# Antibody side chains against a Clostridium DUF5678 protein

Here is our target, a DUF5678 domain-containing protein from Clostridium, or possibly one domain of it: MLWNEVRKTYPNKWIVFDSLKQHEEDNKLIIEDVAIIEVFDDINDAFKCYRMLHRKDKTRELSFGNTKEELLVYENERIGLIR

And here is the antibody Fv we started from: VH: QVQLKESGPGLVAPSQSLSITCTVSGLFTSSSSVNWVRQPPGKGLEWLGMINNGGETNYNSTLKSRLSISKDNSKSQIFLKMNSLQTIDDARYYCVRRNMQRITLDYWGQGTLVTVSA VL: QAVVTQESALTTSPGETVTLTCRSSTGALDDDNGANWVQEKPDHLFTGLIGADNNRIPGVPARFSGSLIGDKAALTITGAQTEDEAIYFCALVDPQWAVFGGGTKLTVL

Here is the predicted structure of the unmutated complex.
């Protein structure tokens, strides 16, 4: 699901997701397409969900973010330090 | 590459308001937040509050009535306002980046000293 | 209201291994609820060292490592150097708050 479509469908929500498509720009990771795992009102619930799933499988392109963000931007080493 | 720099008034009269600006350069991610932390002379660290990239705020419950945190994305600036300063508010004030995916307070500003005196 | 407890001071020598500990009053620390470690050097220079997942922040020397020992978080310096003389703060961190320990002053003689 494209990020712009997620924003229209779930306005002002915290989304836990797998990244399906992304691109690199100036050492940034820009998310384009996501598989939604779960939607939350509260950042703490999203964070707990993200942590639980990340611990189970650290190879997933897993992240969380708010649909208020026009772009989802992350550091290019989102899992590098835990390996 | 991420840098934070605080700019504040230095000296503040009792009962006046404090305004400090944090200027951020480099990447401010969707899972980042800016946190305000202070260190009174010869003492430890006290967390004051935070603002995340989406604009949500949270404050230290003992200071909440005196604090306001806001931002200007066009200038990459975060603002701390604290009302009704007293000598107990003497401290070095820091802005700090939090990365929630790695659960880190990874980048610290140099801090700005605030002294409350007549 | 969590209270974060650390040793007030520790002394070590260059080349020695030293371990600092961090305990929370609200419960056991674990892989999901670990501690953040931060170094304060003169003059009021703060540097993040270790995240709550026990990973080093980029640029932190390999002699610093984070771990869990029982219900406590631990910062270990393997082969301490004179430049490691500093105050080390432990912090509990979540998306919307943080709380700091009192700090441990490490002396390297």
């Amino acid at each position: 699901m494209l990020w712009n479509e997620v924003r229209k469908t779930y306005p002002n929500k915290w989304i836990v997701f797998d990244s399906l498509k992304q691109h690199e720009e100036d050492n940034k990771l820009i998310i384009e397409d996501v598989a939604i795992i779960e939607v939350f009102d509260d950042i703490n619930d999203a964070f707990k969900c993200y942590r639980m799933l990340h611990r189970k499988d650290k190879t997933r392109e897993l992240s969380f973010g708010n649909t208020k963000e026009e772009l989802l931007v992350y550091e290019n080493e989102r899992i590098g330090l835990i390996r | 590459q991420v840098q934070l720099k605080e700019s504040g008034p230095g000296l503040v009269a009792p009962s006046q308001s404090l305004s400090i600006t944090c200027t951020v350069s480099g990447l401010f991610t969707s899972s980042s937040s800016v946190n305000w932390v202070r260190q009174p002379p010869g003492k430890g660290l006290e967390w004051l509050g935070m603002i995340n990239n989406g604009g949500e705020t949270n404050y230290n419950s003992t200071l909440k009535s005196r604090l306001s945190i806001s931002k200007d994305n066009s200038k990459s600036q975060i603002f701390l306002k604290m009302n009704s300063l007293q000598t107990i508010d003497d401290a070095r004030y820091y802005c700090v980046r939090r990365n929630m995916q790695r659960i880190t307070l990874d980048y610290w500003g140099q801090g700005t000293l605030v002294t409350v005196s007549a | 209201q969590a209270v974060v407890t650390q040793e007030s001071a520790l002394t070590t020598s260059p080349g020695e291994t030293v371990t600092l500990t961090c305990r929370s009053s609200t419960g056991a620390l674990d892989d999901d609820n670990g501690a953040n470690w931060v170094q304060e050097k003169p003059d009021h220079l703060f540097t993040g060292l270790i995240g709550a997942d026990n990973n080093r922040i980029p640029g932190v020397p390999a002699r610093f490592s984070g771990s869990l020992i029982g219900d406590k978080a631990a910062l270990t310096i393997t082969g301490a150097q004179t430049e490691d003389e500093a105050i080390y703060f432990c912090a509990l961190v979540d998306p919307q708050w943080a709380v700091f320990g009192g700090g441990t002053k490490l002396t390297v003689l």

Binder residues carry H: for the heavy chain or L: for the light, numbered sequentially along each; target residues have no prefix. Every structure and binding effect you will meet was computed, and none was measured.

The site had a helical side, with I43, N44, F47, Y50, R51 and R55. Strands contributed W14, K28, S63, F64, N66 and L72 through E75, and a loop added K68, E69 and L71. At the start, CDR-H1 lay along the V73 strand, CDR-H3 reached between the strands and the helical side, and CDR-L1 and CDR-L3 faced the helical side.

A script chose the swaps, and each design was built on and compared with the best so far, the incumbent.

## Design 1: H:S31->M

We began in CDR-H1, where the serine only grazed Y74. With methionine, the calculation had no real preference, so the starting design stayed. The longer side chain lay against F64 and Y74, but reaching these rings apparently earned little.

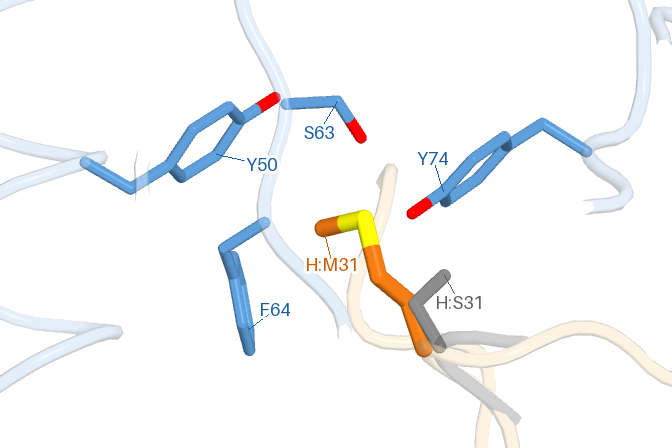
Close-up of H:S31->M near Y50, S63, F64 and Y74, with the old side chain gray, the new one orange and target residues blue. Only one of the repeated predictions is pictured each time, with dashes for its possible hydrogen bonds; the text goes by what most predictions agree on, which may be fewer bonds.

## Design 2: L:P95->I

This CDR-L3 proline rested against I43 and F47. The isoleucine version was expected to be a stronger binder and became the incumbent. It kept those partners and added N44, while across the interface H:N52 settled against W14. A branched hydrocarbon probably fitted this greasy patch better than the compact proline ring.

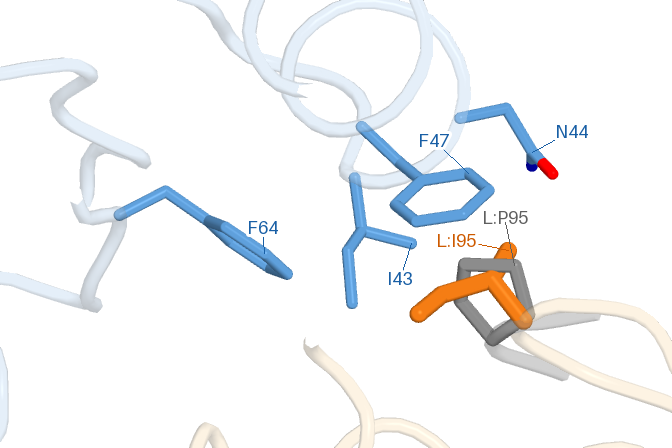
Close-up of L:P95->I with I43, N44, F47 and F64.

## Design 3: L:P58->Y and L:I95->Y

L:P58, in CDR-L2, had no regular partner, while L:I95 sat against I43, N44 and F47. The calculation strongly disfavored the pair. L:Y58 just brushed E77 and L:Y95 kept the isoleucine's neighbors, although some heavy-chain contacts slipped. Tyrosine may have been too bulky at L:95, but we cannot separate the two swaps.

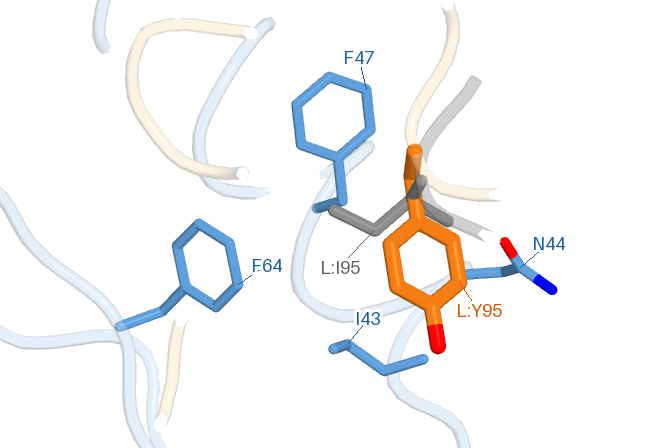
Close-up of L:I95->Y with I43, N44, F47 and F64.

## Design 4: H:T29->R and H:N52->I

H:T29 in CDR-H1 touched Y74, and H:N52 in CDR-H2 touched W14. Predicted binding was about the same, and neither swap was kept. The arginine only skimmed V73, and the isoleucine took over at W14 while H:E56 lost its hold there. Contacts seem to have been traded without net gain.

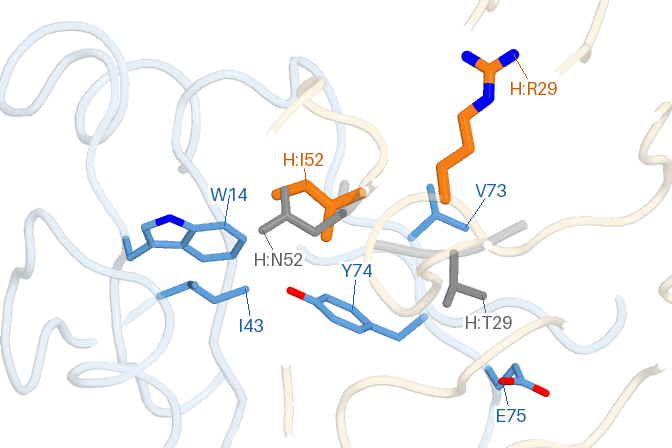
Close-up of H:T29->R and H:N52->I with W14, I43, V73, Y74 and E75.

## Design 5: H:Q101->H and L:G34->N

H:Q101, in CDR-H3, lay among Y50, F64 and Y74 and hydrogen-bonded to S63. L:G34, in CDR-L1, made no lasting contact. This design was favored by the calculation, and both swaps went forward.

The histidine kept the hydrogen bond and set a flat ring among the aromatics. The asparagine hydrogen-bonded to R51, and new salt bridges joined L:D32 to R51 and L:D53 to R55. Either the ring's fit or the richer polar network could explain the gain.

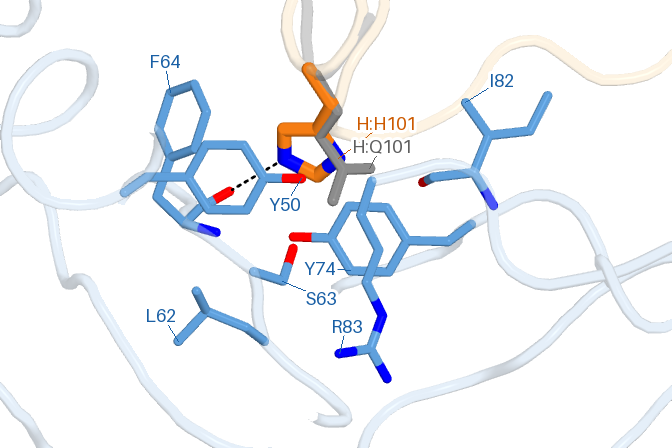
Close-up of H:Q101->H with Y50, S63, F64 and Y74.

## Design 6: H:T29->L and L:D53->E

The threonine now touched Y74 and E75, and the CDR-L2 aspartate paired with R55. The result was expected to be a weaker binder. Glutamate preserved the salt bridge, but leucine lost touch with the target, and neighboring H:S30 lost its backbone-to-backbone hydrogen bond with V73. That loosening along the strand may have been the cost, whichever swap caused it.

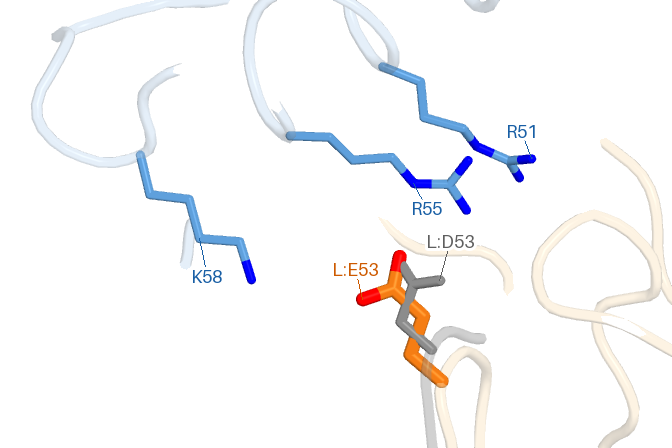
Close-up of L:D53->E with R51, R55 and K58.

## Design 7: H:S31->M

Methionine came up again, this time replacing a serine that sat properly against Y74. The calculation neither favored nor disfavored it, and serine stayed. It reached F64 and Y74 as before, while H:H101 drew back somewhat from S63. In both backgrounds, extra bulk here seemed dispensable.

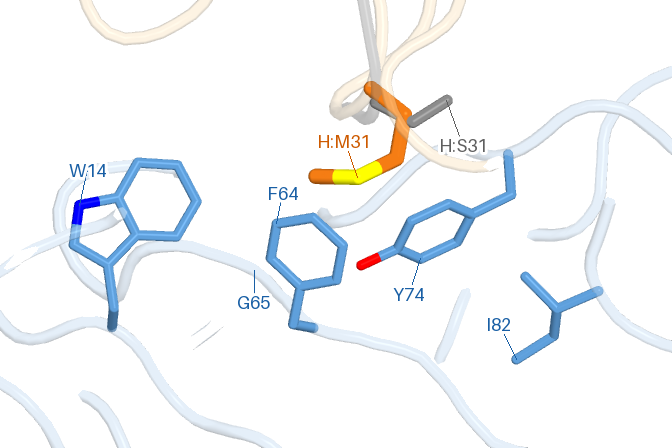
Close-up of H:S31->M with W14, F64 and Y74.

## Design 8: L:D31->W and L:Q96->Y

L:D31 in CDR-L1 made a backbone hydrogen bond with R55. L:Q96 in CDR-L3 touched I43 and hydrogen-bonded to N44. Together, the aromatic replacements were disfavored by the calculation. The tryptophan only grazed R51 and R55, and the tyrosine leaned on N44 without a hydrogen bond. Plausibly, the rings gave up polar contacts and found little in return.

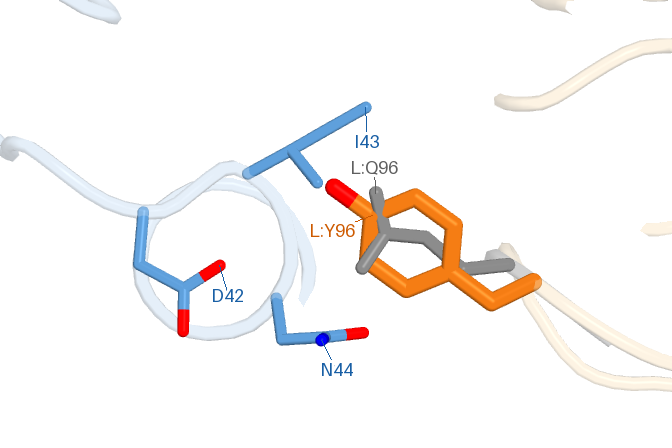
Close-up of L:Q96->Y with D42, I43 and N44.

## Design 9: H:R97->E and L:D53->N

Both old residues formed salt bridges, H:R97 from CDR-H3 to E75 and L:D53 to R55. A weaker binder was expected from this pair. Neither replacement held on to the target, and the L:N34 hydrogen bond to R51 went too. Reversing one charge and removing the other probably spoiled the electrostatic match, in unknown shares.

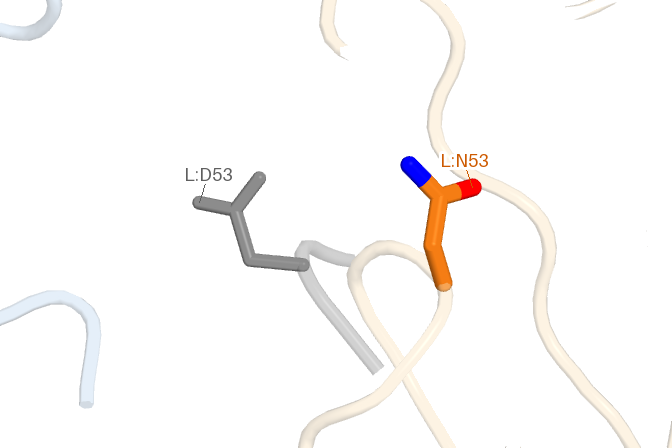
Close-up of L:D53->N, with the old binder laid onto the new pose and no target residue near enough to draw.

## Design 10: H:R97->Y and L:D31->Y

Here tyrosines replaced the arginine paired with E75 and the aspartate whose backbone bonded to R55. The calculation disfavored the combination. H:Y97 hydrogen-bonded to E75, H:R102 formed a salt bridge with it, and L:Y31 kept the backbone bond. A neutral donor may have been a poor substitute for the arginine, though L:Y31 could also have been responsible.

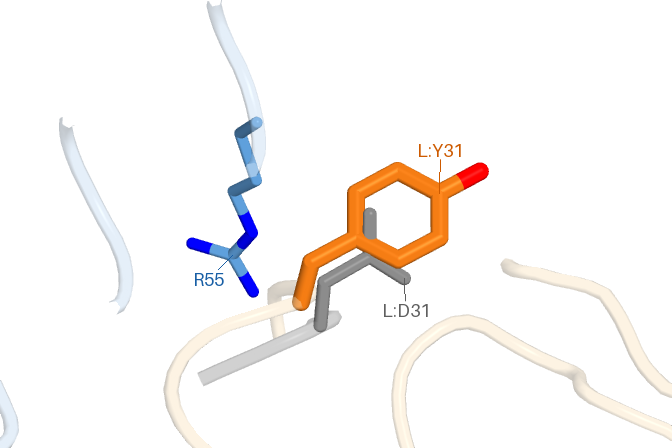
Close-up of L:D31->Y with R55.

## Design 11: L:I95->D

Now a lone swap put aspartate where isoleucine met I43, N44 and F47. This design was expected to be a much weaker binder. The aspartate lost F47 and hardly reached I43 or N44. A carboxylate is costly to strip of water, and this largely nonpolar patch presumably offered no compensation.

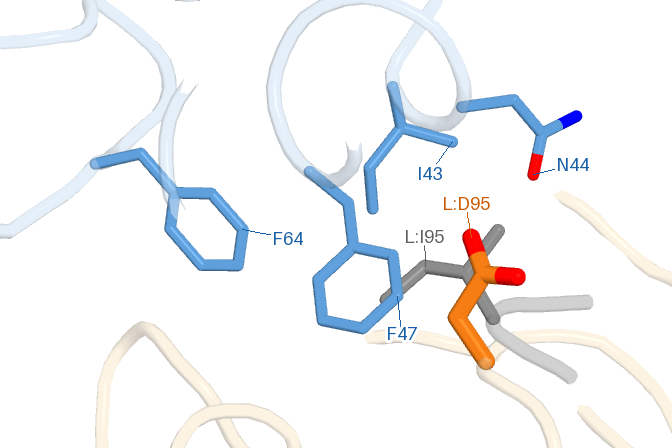
Close-up of L:I95->D with I43, N44, F47 and F64.

## Design 12: H:T29->G and L:D31->S

These swaps shrank the threonine beside Y74 and E75 and the aspartate at R55. The calculation rated the design about level with the incumbent, which stayed. Glycine merely brushed V73, and serine brushed R51 and R55. Apparently neither original side chain was essential, so losing the L:D31 bond was probably not the whole story in design 8.

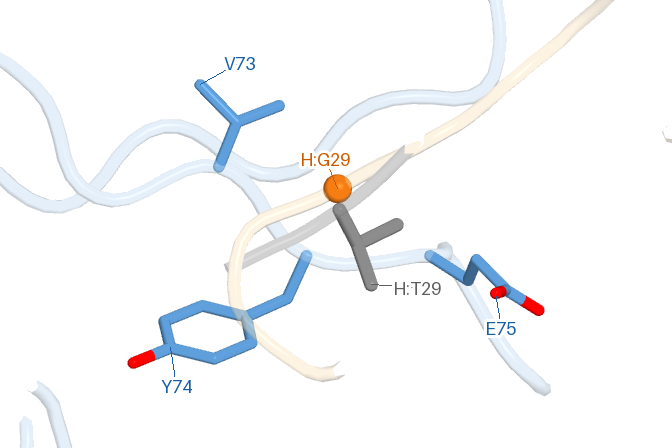
Close-up of H:T29->G with V73, Y74 and E75.

## Design 13: H:N53->Y and H:H101->D

H:N53, in CDR-H2, hydrogen-bonded to E69, and H:H101 bonded to S63 amid Y50, F64 and Y74. The pair was heavily disfavored by the calculation. The tyrosine still touched E69 but made no hydrogen bond, and the aspartate left the aromatic pocket for L81. Emptying that pocket looks the likelier cause, though neither swap was tested alone.

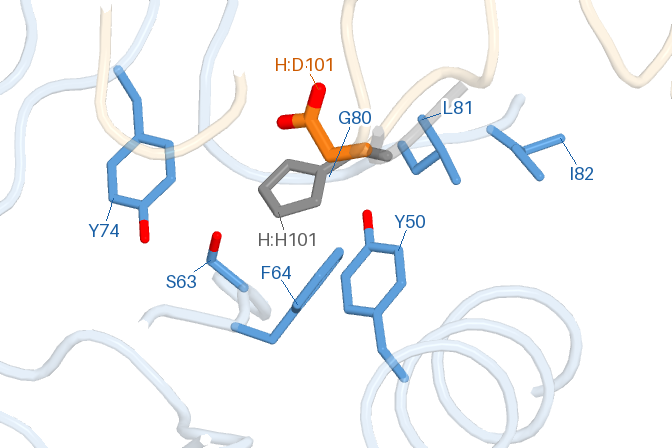
Close-up of H:H101->D with Y50, S63, F64, Y74 and L81.

## Design 14: H:T29->Y and H:N52->F

Rings replaced the threonine at Y74 and E75 and the asparagine at W14. Binding was expected to be roughly unchanged, and the incumbent remained. The tyrosine spread over K28, V73, Y74 and E75, and the phenylalanine met W14 and I43. Losses elsewhere, including H:E56 against W14 and L:Q96 against I43, may have offset the added surface.

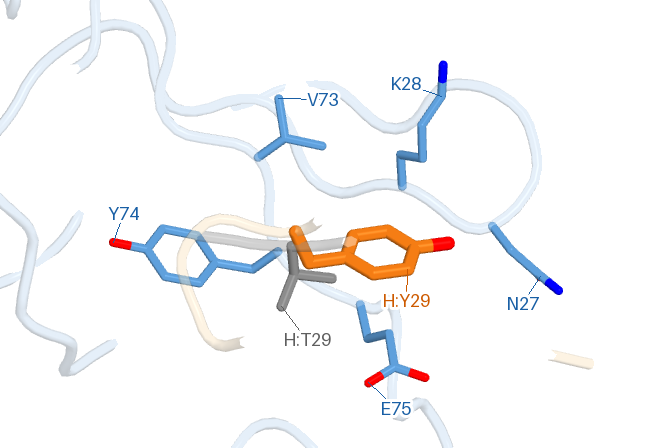
Close-up of H:T29->Y with K28, V73, Y74 and E75.

## Design 15: H:M100->F

This CDR-H3 methionine lightly touched W14, I43, F47 and F64. Phenylalanine gave what was expected to be a weaker binder. It sat firmly against W14 and F64, while next-door H:H101 eased away from S63. The contacts do not really explain the outcome; perhaps this space suited a flexible chain better than a rigid ring.

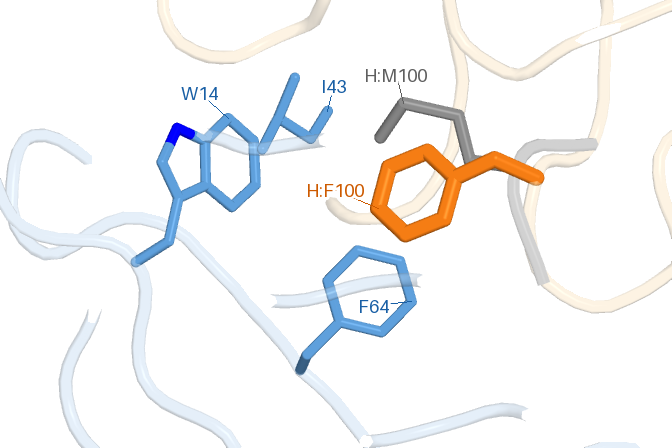
Close-up of H:M100->F with W14, I43 and F64.

## Design 16: H:E56->K

The CDR-H2 glutamate lay against W14 and hydrogen-bonded to it. The charge reversal was disfavored by the calculation. Lysine found a salt bridge with D42, but both it and H:N52 let go of W14. A carboxylate can accept a hydrogen bond from tryptophan, which lysine's ammonium cannot, and the new bridge apparently did not repay that loss.

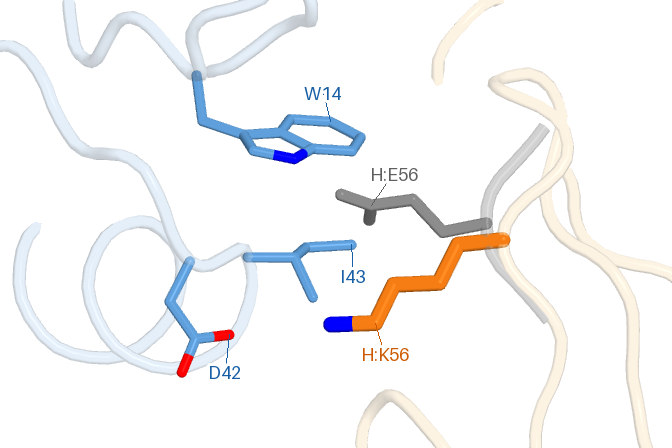
Close-up of H:E56->K with W14, D42 and I43.

## Design 17: H:S32->Y and H:G54->V

H:S32 in CDR-H1 had no consistent partner, and H:G54 in CDR-H2 only skimmed W14, N66 and K68. The calculation favored this design, making it the incumbent. Valine nestled against W14, N66, K68 and E69, and H:M100 settled onto I43 and F64. Filling the gap beside W14 is the natural explanation, but the tyrosine, still without a partner, might have helped by shaping its loop.

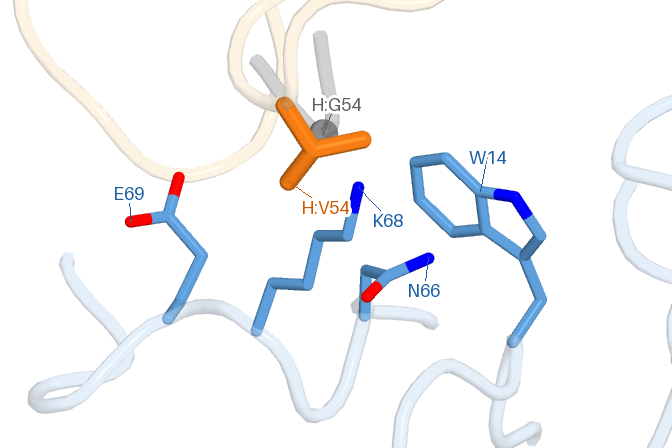
Close-up of H:G54->V with W14, N66, K68 and E69.

## The resulting design

Design 17 was the best overall, carrying L:P95->I, H:Q101->H, L:G34->N, H:S32->Y and H:G54->V. It was expected to be a far stronger binder than the start, and its interface was predicted with confidence.

Here is its sequence: VH: QVQLKESGPGLVAPSQSLSITCTVSGLFTSSYSVNWVRQPPGKGLEWLGMINNVGETNYNSTLKSRLSISKDNSKSQIFLKMNSLQTIDDARYYCVRRNMHRITLDYWGQGTLVTVSA VL: QAVVTQESALTTSPGETVTLTCRSSTGALDDDNNANWVQEKPDHLFTGLIGADNNRIPGVPARFSGSLIGDKAALTITGAQTEDEAIYFCALVDIQWAVFGGGTKLTVL

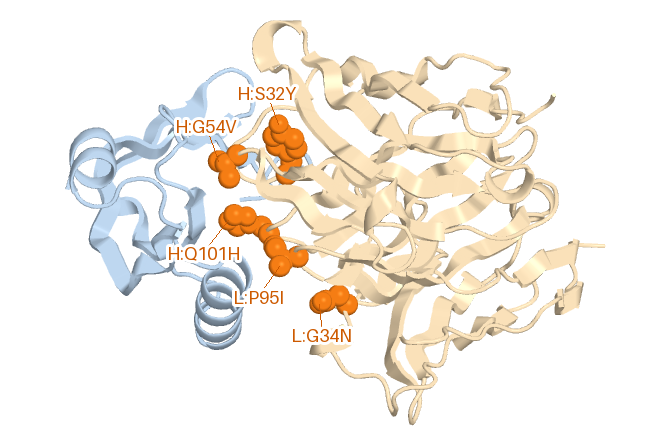
The whole final complex, with the target pale blue, the binder pale orange and side chains that differ from the start as orange spheres.

## What this target wants

So what should you take away? The clearest lesson came from L:95, where the predictions favored a branched hydrophobe against I43 and F47 and strongly disfavored aspartate. Lone swaps also favored keeping methionine over phenylalanine at H:100, and glutamate over lysine at H:56, beside W14.

The evidence from paired swaps was less direct. The predictions favored designs with histidine at H:101, bonded to S63 among the aromatics, and valine at H:54, beside W14. They also favored matched polar partners: H:R97 for E75, and L:N34, L:D32 and L:D53 for R51 and R55. H:S30, never swapped, bonded along the V73 strand in the best design and looked worth preserving.

The predictions argued against acids at L:95 or H:101 and against breaking those charge pairs, and they disfavored the designs with large rings at L:31, L:95 or L:96. At H:29, H:31 and H:52, bigger side chains brought no predicted gain, even when they touched more of the target.